# Mutations in a minibinder against a Marinoscillum DinB protein

The target was the putative damage-inducible protein DinB from Marinoscillum, or possibly one domain of it.

Target sequence: MNLREIIDQLNEVYDGEPWFGNSISTYLQEIEPELLSKHLGTGHSIGQIISHMIAWREYVIGKLTGLDLKIEVGGENDWESRQFEPADKTELYSKFKSTQKRLNSLLSEHTDELLGKTVPNHTITFEKLLCGIIQHDIYHLGQIYLLKSSK

The site was mostly helical. Its main stretch ran from Ala87 to Leu106 and was rich in lysine. Glu58, Thr65 and the loop residues Leu67 and Leu69 lay at one end, and Gln29 and Pro33 at the other.

Starting binder, 73 residues: QSIFYIFFGGSHGDNPELELMFDEMYEEAEDTTAYLYDEALKEGDLELYEVAQDYQEIMNKFLARFGKFILSQ

This is the structural model for those sequences.
Amino acid sequence: MNLREIIDQLNEVYDGEPWFGNSISTYLQEIEPELLSKHLGTGHSIGQIISHMIAWREYVIGKLTGLDLKIEVGGENDWESRQFEPADKTELYSKFKSTQKRLNSLLSEHTDELLGKTVPNHTITFEKLLCGIIQHDIYHLGQIYLLKSSK
Amino acid sequence: QSIFYIFFGGSHGDNPELELMFDEMYEEAEDTTAYLYDEALKEGDLELYEVAQDYQEIMNKFLARFGKFILSQ
């Protein structure tokens, strides 16, 4: 997969017409604010899942720029412990959209040569990282859909 | 459909001036946030990037509170 195709997939999943269903943007616009606190058992809430997706997009942005944006797996900057209230929808929507704009801006300045480079302080390539963030978004969209639909 | 409606669902016409103000402030905050991030990323400036994050957090908290205030009217 070349960089143009990866960028196209990132945009398709975010605000296009992905083959699997609704885009991220449609989900974030249409989700009832009251559902942000919804969870099953001891699992993460919808708001916490969205915040987690944002955090890993920030991680990818940090690797693209060389800025030190660290995530401690399982820590507060991976999974926020707070309870998300209906008004927090503005924050989640705004932050998510901002990561998409930053990813588009950054990736548009690279060539396919990026994809073969090793991610700083990691053993994987940027191709794997960028395909991985697309997969991570889709995975968590599925979780959100299931939570939203559960009784 | 207004930005206020997207975030607060079912809020209505009792305070159209305040809802319009919310939408305008939201758009201005979004534009400023994008500008600050673009400048930080262009320069690789970590300090400016953190300023952008702080501005975004502050404005998101403000707009959430302002939206709740409008709903309570």

All structures and binding effects here were computed, not measured. Each candidate was made from the best design so far, called the reference, and compared with it.

## Alanine in place of Glu30

There was reason to expect much weaker binding with alanine in place of the binder's Glu30. In helix 2, the glutamate had rested against target Lys97 and formed a salt bridge with it. Alanine offered neither charge nor reach, and the candidate could not be placed reliably on the target. The starting design remained the reference.

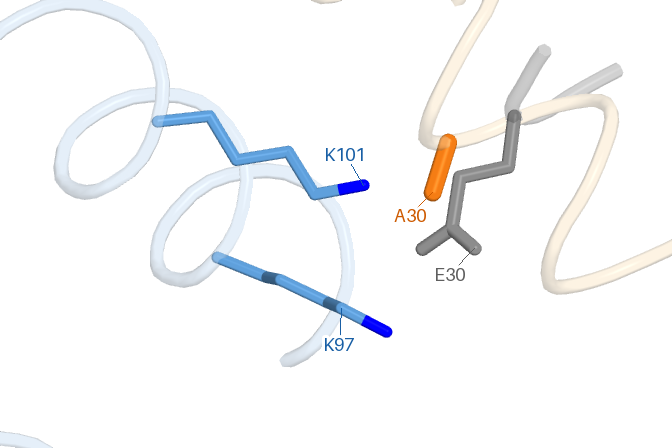
Alanine in place of Glu30 near target Lys97 and Lys101, with the old side chain gray, the new one orange and target residues blue. Dashes in these pictures mark polar contacts in a single prediction; the description keeps to bonds found in a majority of the models.

## Aspartate in place of Glu57 and leucine in place of Asn60

In our computational screen, aspartate in place of Glu57 together with leucine in place of Asn60 was predicted to strengthen binding. Both sat in helix 3. Glu57 had made no lasting contact, whereas Asp57 formed a salt bridge with target Lys95, despite lying near the like charge of target Glu91. Asn60 had touched only Glu91, while Leu60 also reached target Ser94 and Lys95. Either the charge pair or the broader packing could have helped, and both mutations were carried forward.

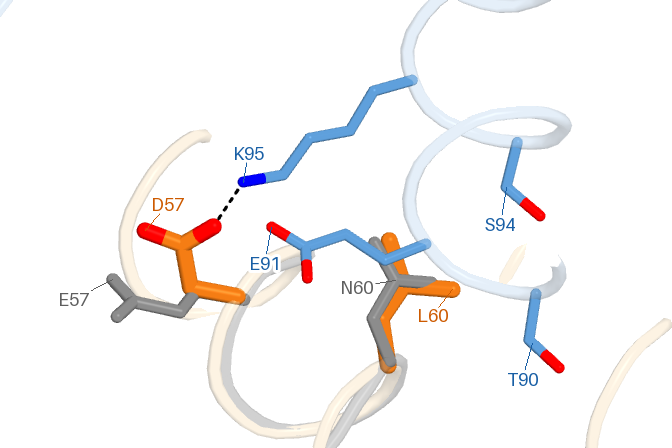
Leucine in place of Asn60 and aspartate in place of Glu57, with target Thr90, Glu91, Ser94 and Lys95.

## Leucine in place of Phe7

The binder with leucine in place of Phe7 was predicted to grip the target more tightly. In helix 1, leucine kept the ring's contacts with target Lys89, Thr90 and Tyr93, and the binder's Ile6 now reached Tyr93 too. The smaller hydrophobic side chain may have let the helix settle more snugly. This candidate became the reference.

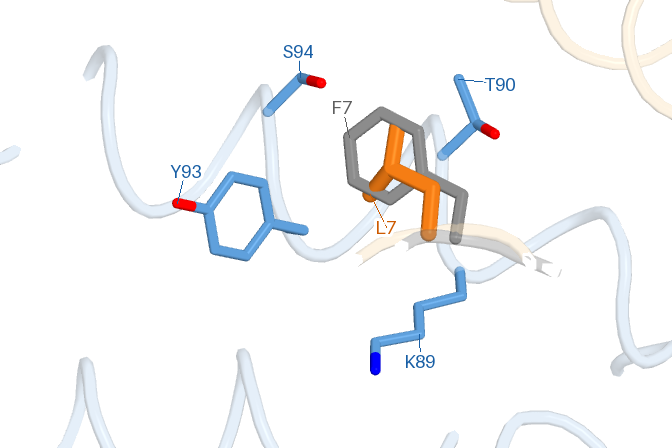
Leucine in place of Phe7, with target Lys89, Thr90, Tyr93 and Ser94.

## Glutamine in place of Glu30

For glutamine in place of Glu30, the predicted consequence was much poorer binding. In the current reference, the glutamate paired with both Lys97 and Lys101 of the target. Glutamine kept roughly the same shape, but no dependable bound arrangement emerged. Its neutral amide probably gave up the salt bridges without offering anything in return, and the mutation was dropped.

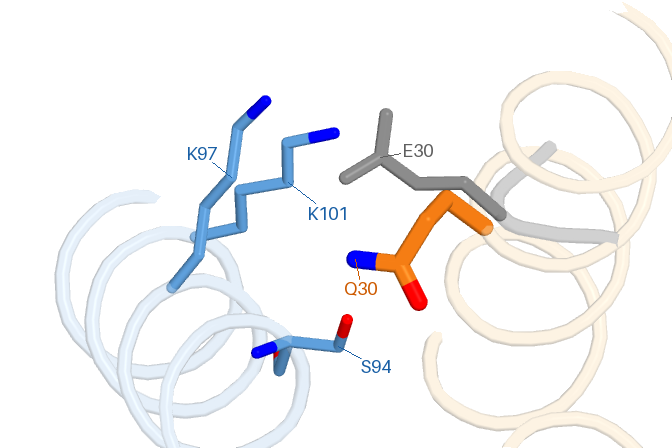
Glutamine in place of Glu30, overlaid on the reference's pose, with target Ser94, Lys97 and Lys101.

## Glutamine in place of Leu7

The computed outcome of glutamine in place of Leu7 was a large loss in target engagement. Gln7 hydrogen-bonded to the backbone of target Pro86 and Thr90 and to the Thr90 side chain, and lay against Ala87 and Thr90, but lost Lys89 and Tyr93. Binder Tyr26 gained contact with target Thr90, while binder Phe8 left Ala87. The new hydrogen bonds apparently could not replace leucine's nonpolar packing. Leu7 stayed.

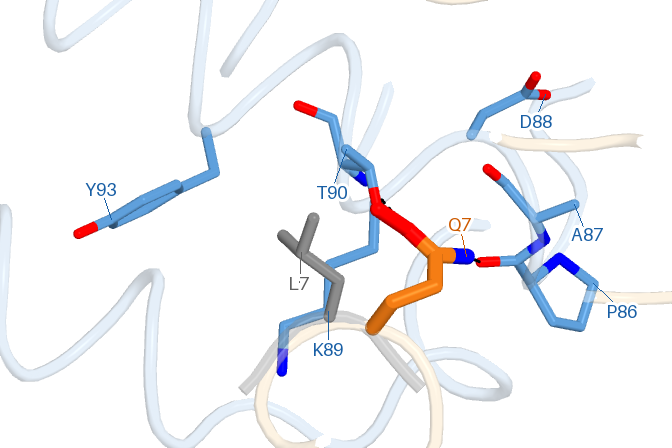
Glutamine in place of Leu7, with target Pro86, Ala87, Asp88, Lys89, Thr90 and Tyr93.

## Tyrosine in place of Gly9

Tyrosine in place of Gly9 was expected to make binding far weaker. The glycine, in the loop after helix 1, had only grazed target Pro33. With tyrosine, the binder's placement became uncertain. The large ring may have been hard to accommodate, though no contacts were available to confirm this. The reference was unchanged.

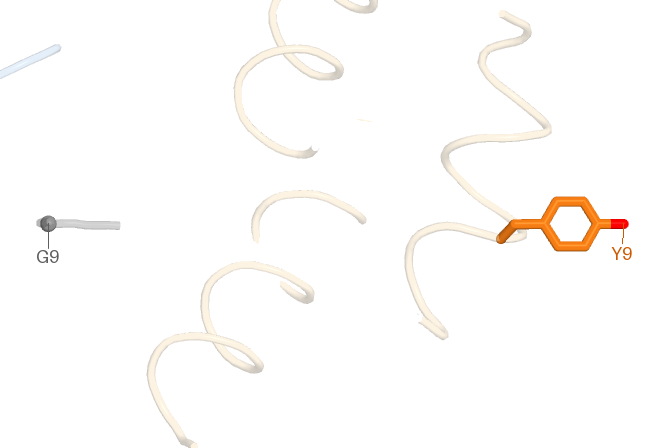
Tyrosine in place of Gly9, overlaid on the reference's pose, with no target residue near enough to draw.

## Glutamate in place of Leu20

Our screen predicted stronger binding for glutamate in place of Leu20. Neither side chain at this helix 2 position touched the target consistently, so contacts did not explain the gain. Long-range attraction to the lysine-rich site was one possibility. The mutation joined the reference.

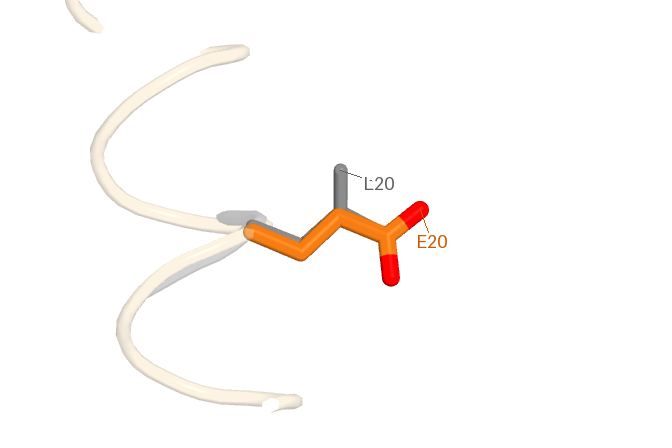
Glutamate in place of Leu20, with no target residue near enough to draw.

## Threonine in place of Leu41

The form with threonine in place of Leu41 gripped the target about as tightly in the model. From helix 2, leucine had nestled against target Thr65, Arg102 and Leu106, whereas the shorter threonine only brushed Thr65 and Leu106. That packing seemed to contribute less than its extent suggested. The reference kept Leu41.

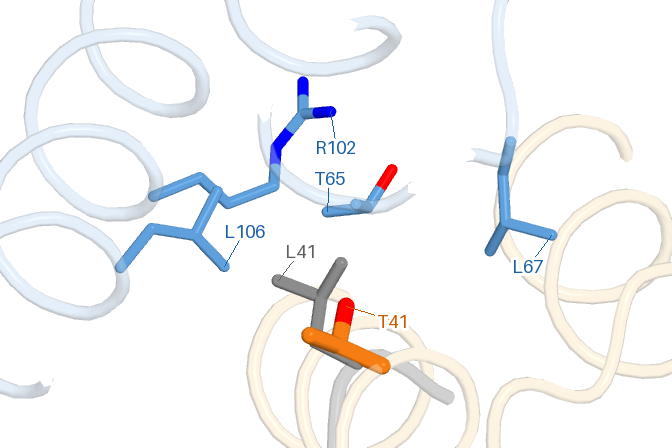
Threonine in place of Leu41, with target Thr65, Leu67, Arg102 and Leu106.

## Tryptophan in place of Ala64

With tryptophan in place of Ala64, predicted binding worsened sharply. This helix 3 position still touched target Ala87, but the binder's Phe8 and Lys68 both lost that residue, while binder Leu41 gained target Ile61. The bulky indole plausibly acted as a wedge where a methyl group had allowed close approach. Ala64 was retained.

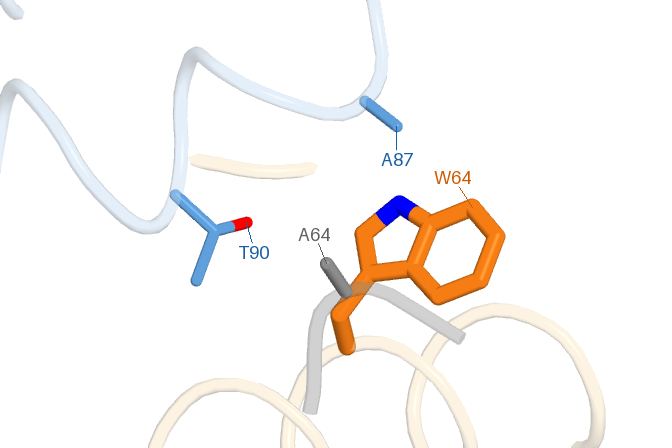
Tryptophan in place of Ala64, with target Ala87 and Thr90.

## Glutamine in place of Leu7 and methionine in place of Tyr37

The modelled outcome of glutamine in place of Leu7 with methionine in place of Tyr37 was a severe loss of binding. Leu7 had met target Lys89, Thr90 and Tyr93, and Tyr37 in helix 2 had lain against target Arg102. The binder now sat differently, and neither new residue held a contact. Gln7 had already been very unfavorable alone, so methionine's share was unclear. Neither mutation was kept.

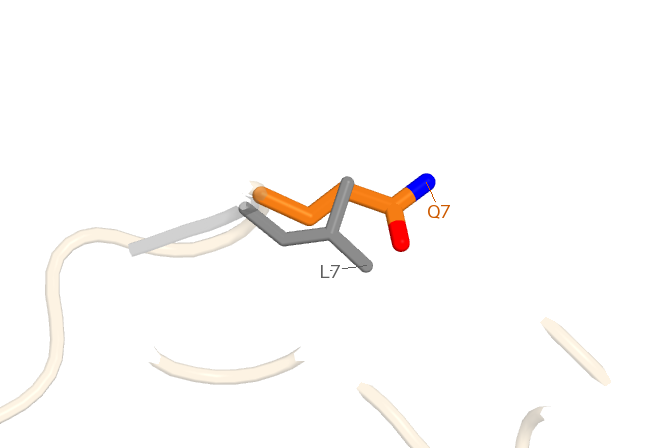
Glutamine in place of Leu7, with the old binder overlaid on the new pose and no target residue near enough to draw.

## Aspartate in place of Glu30

There was reason to expect binding to be neither much stronger nor much weaker with aspartate in place of Glu30. Shorter by one methylene, aspartate lost the packing against target Lys97 but kept the salt bridges to Lys97 and Lys101. The flexible lysines presumably adjusted to meet it. Glu30 remained in the reference.

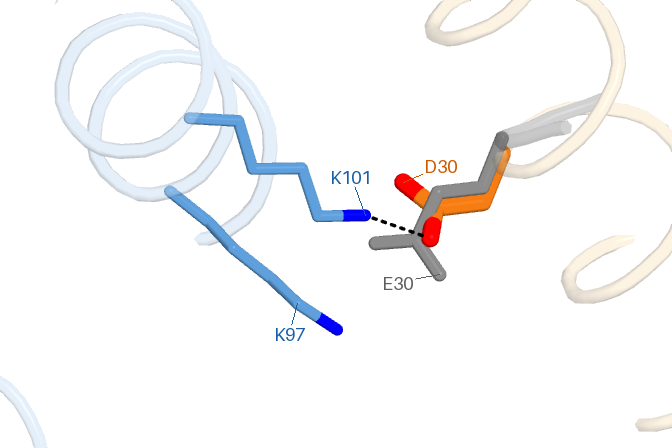
Aspartate in place of Glu30, with target Lys97 and Lys101.

## Isoleucine in place of Gly9

In our screen, isoleucine in place of Gly9 was predicted to leave binding essentially unchanged. It turned a glancing touch on target Pro33 into nonpolar packing, while binder Leu60 lost contact with target Glu91. The two changes may have offset each other, and the loop seemed to accept this side chain more readily than tyrosine's ring. Gly9 stayed.

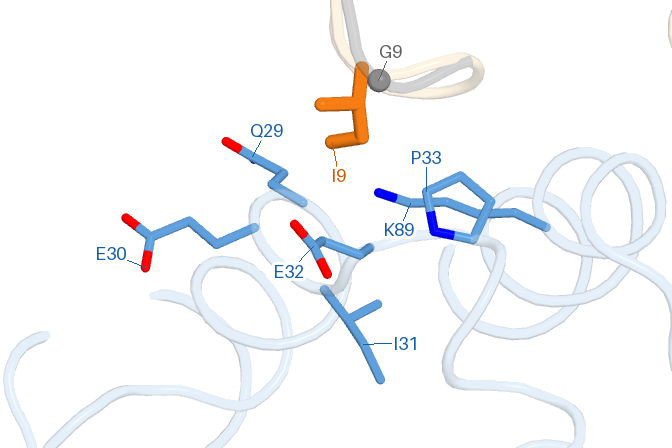
Isoleucine in place of Gly9, with the target's Gln29, Glu30, Ile31, Glu32, Pro33 and Lys89.

## Leucine in place of Met21

The binder carrying leucine in place of Met21 was computed to hold the target about as firmly. This exchanged one hydrophobic residue for another in helix 2, and neither made sustained contact with the target. The mutation was not carried forward.

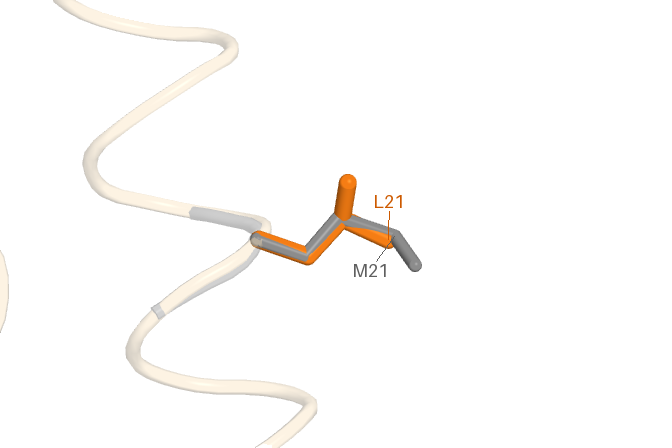
Leucine in place of Met21, with no target residue near enough to draw.

## Alanine in place of Glu30 and glutamate in place of Tyr37

For alanine in place of Glu30 combined with glutamate in place of Tyr37, the computed consequence was far worse binding. The pair removed the carboxylate facing target Lys97 and Lys101 and the ring lying on target Arg102. Glutamate could in principle have paired with that arginine, but no trustworthy complex was obtained. Ala30 alone had caused a large loss, so the effect of Glu37 could not be separated. Both were discarded.

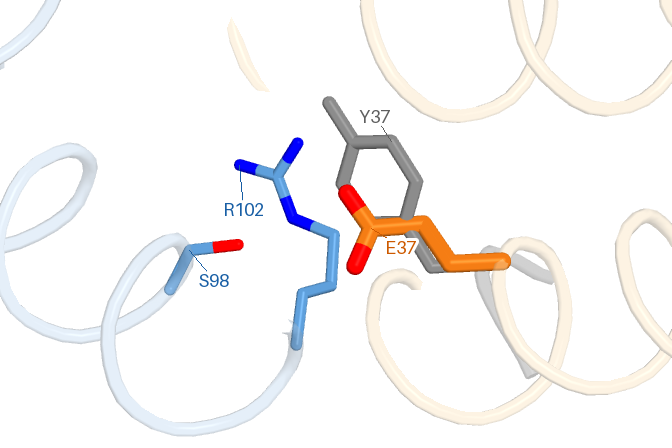
Glutamate in place of Tyr37, overlaid on the reference's pose, with target Ser98 and Arg102.

## Methionine in place of Glu30

The predicted outcome of methionine in place of Glu30 was little change in target engagement. Methionine lost the salt bridges to target Lys97 and Lys101 and merely skimmed Ser94, so a negative charge was not indispensable here. The contacts did not explain why it was tolerated when alanine and glutamine were not, although its long nonpolar chain may have compensated in some way. The reference stood.

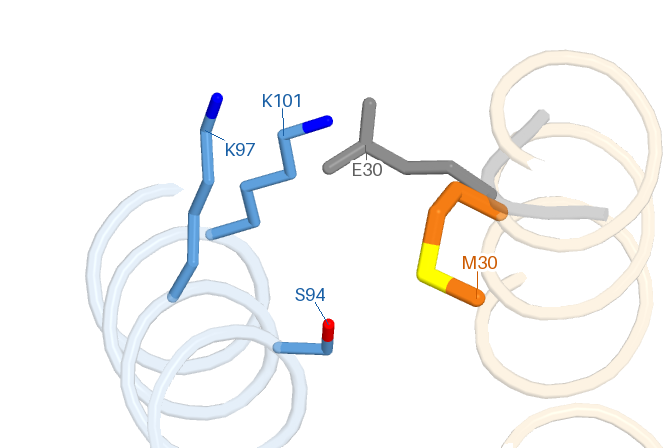
Methionine in place of Glu30, with target Ser94, Lys97 and Lys101.

## Arginine in place of Leu60

Much weaker binding was to be expected from arginine in place of Leu60. Leucine had lain across target Glu91, Ser94 and Lys95, whereas the arginine candidate found no convincing position. A long, positively charged side chain may have been crowded there or repelled by Lys95, even with Glu91 nearby. Leu60 was kept.

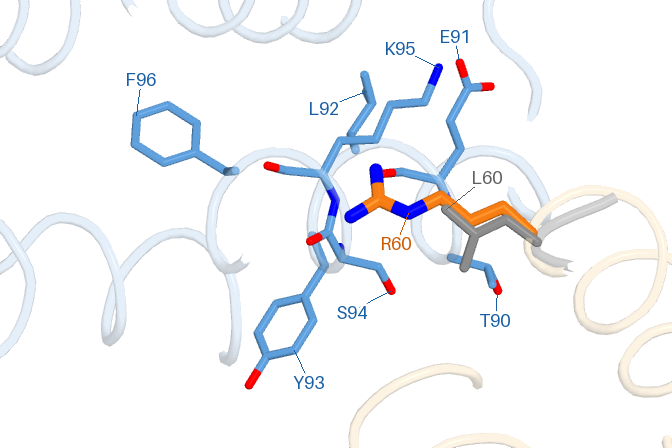
Arginine in place of Leu60, overlaid on the reference's pose, with target residues Thr90 through Phe96.

## Phenylalanine in place of Leu7

In our computational screen, phenylalanine in place of Leu7 was predicted to weaken binding. The restored ring still met target Lys89, Thr90 and Tyr93, but binder Ile6 lost Tyr93. This mirrored the earlier exchange and supported the inference that leucine left room for its neighbor to pack. The reference kept Leu7.

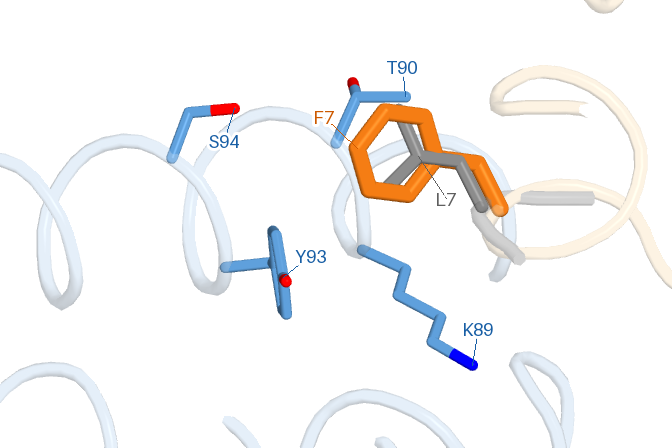
Phenylalanine in place of Leu7, with target Lys89, Thr90, Tyr93 and Ser94.

## The design and its interface

The highest-ranked design carried leucine in place of Phe7, glutamate in place of Leu20, aspartate in place of Glu57 and leucine in place of Asn60. Its predicted binding was far better than that of the starting design, and its interface was modelled with confidence.

Final sequence: QSIFYILFGGSHGDNPELEEMFDEMYEEAEDTTAYLYDEALKEGDLELYEVAQDYQDIMLKFLARFGKFILSQ

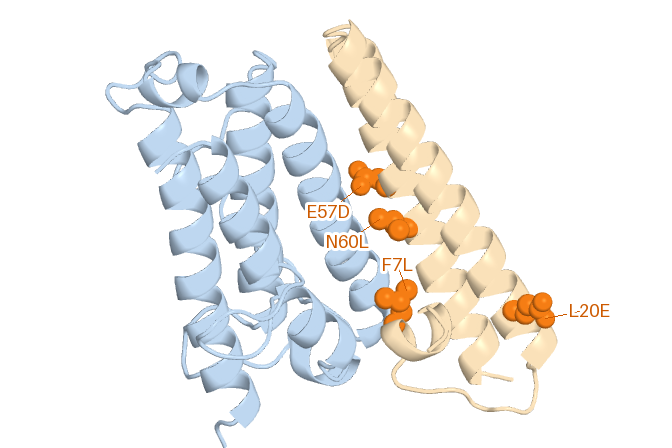
The whole final complex, with the target pale blue, the binder pale orange and the side chains that differ from the start as orange spheres.

All three binder helices contributed to the modelled interface. Ile6 packed against target Gln29 and Tyr93 and made a backbone hydrogen bond with Lys89. Binder Tyr26 hydrogen-bonded to target Ser94, and binder Tyr49 to target Glu58 and Arg102. The binder's Leu46 and Tyr49 covered target Leu67, and its Tyr37 lay on Arg102. None of these binder residues was mutated alone, so their individual importance remained open.

The predictions favored a medium-sized aliphatic residue at binder position 7, against target Lys89, Thr90 and Tyr93, and a small one at 64, beside target Ala87. They favored Leu60 together with Asp57 around target Lys95. At position 30 they favored an acid facing target Lys97 and Lys101, although methionine did about as well. Away from the interface, glutamate was preferred to leucine at 20, while threonine at 41, isoleucine at 9 and leucine at 21 made little difference wherever they sat. The choices to avoid, by these predictions, were glutamine or, less severely, phenylalanine at 7, tyrosine at 9, alanine or glutamine at 30, arginine at 60 and tryptophan at 64.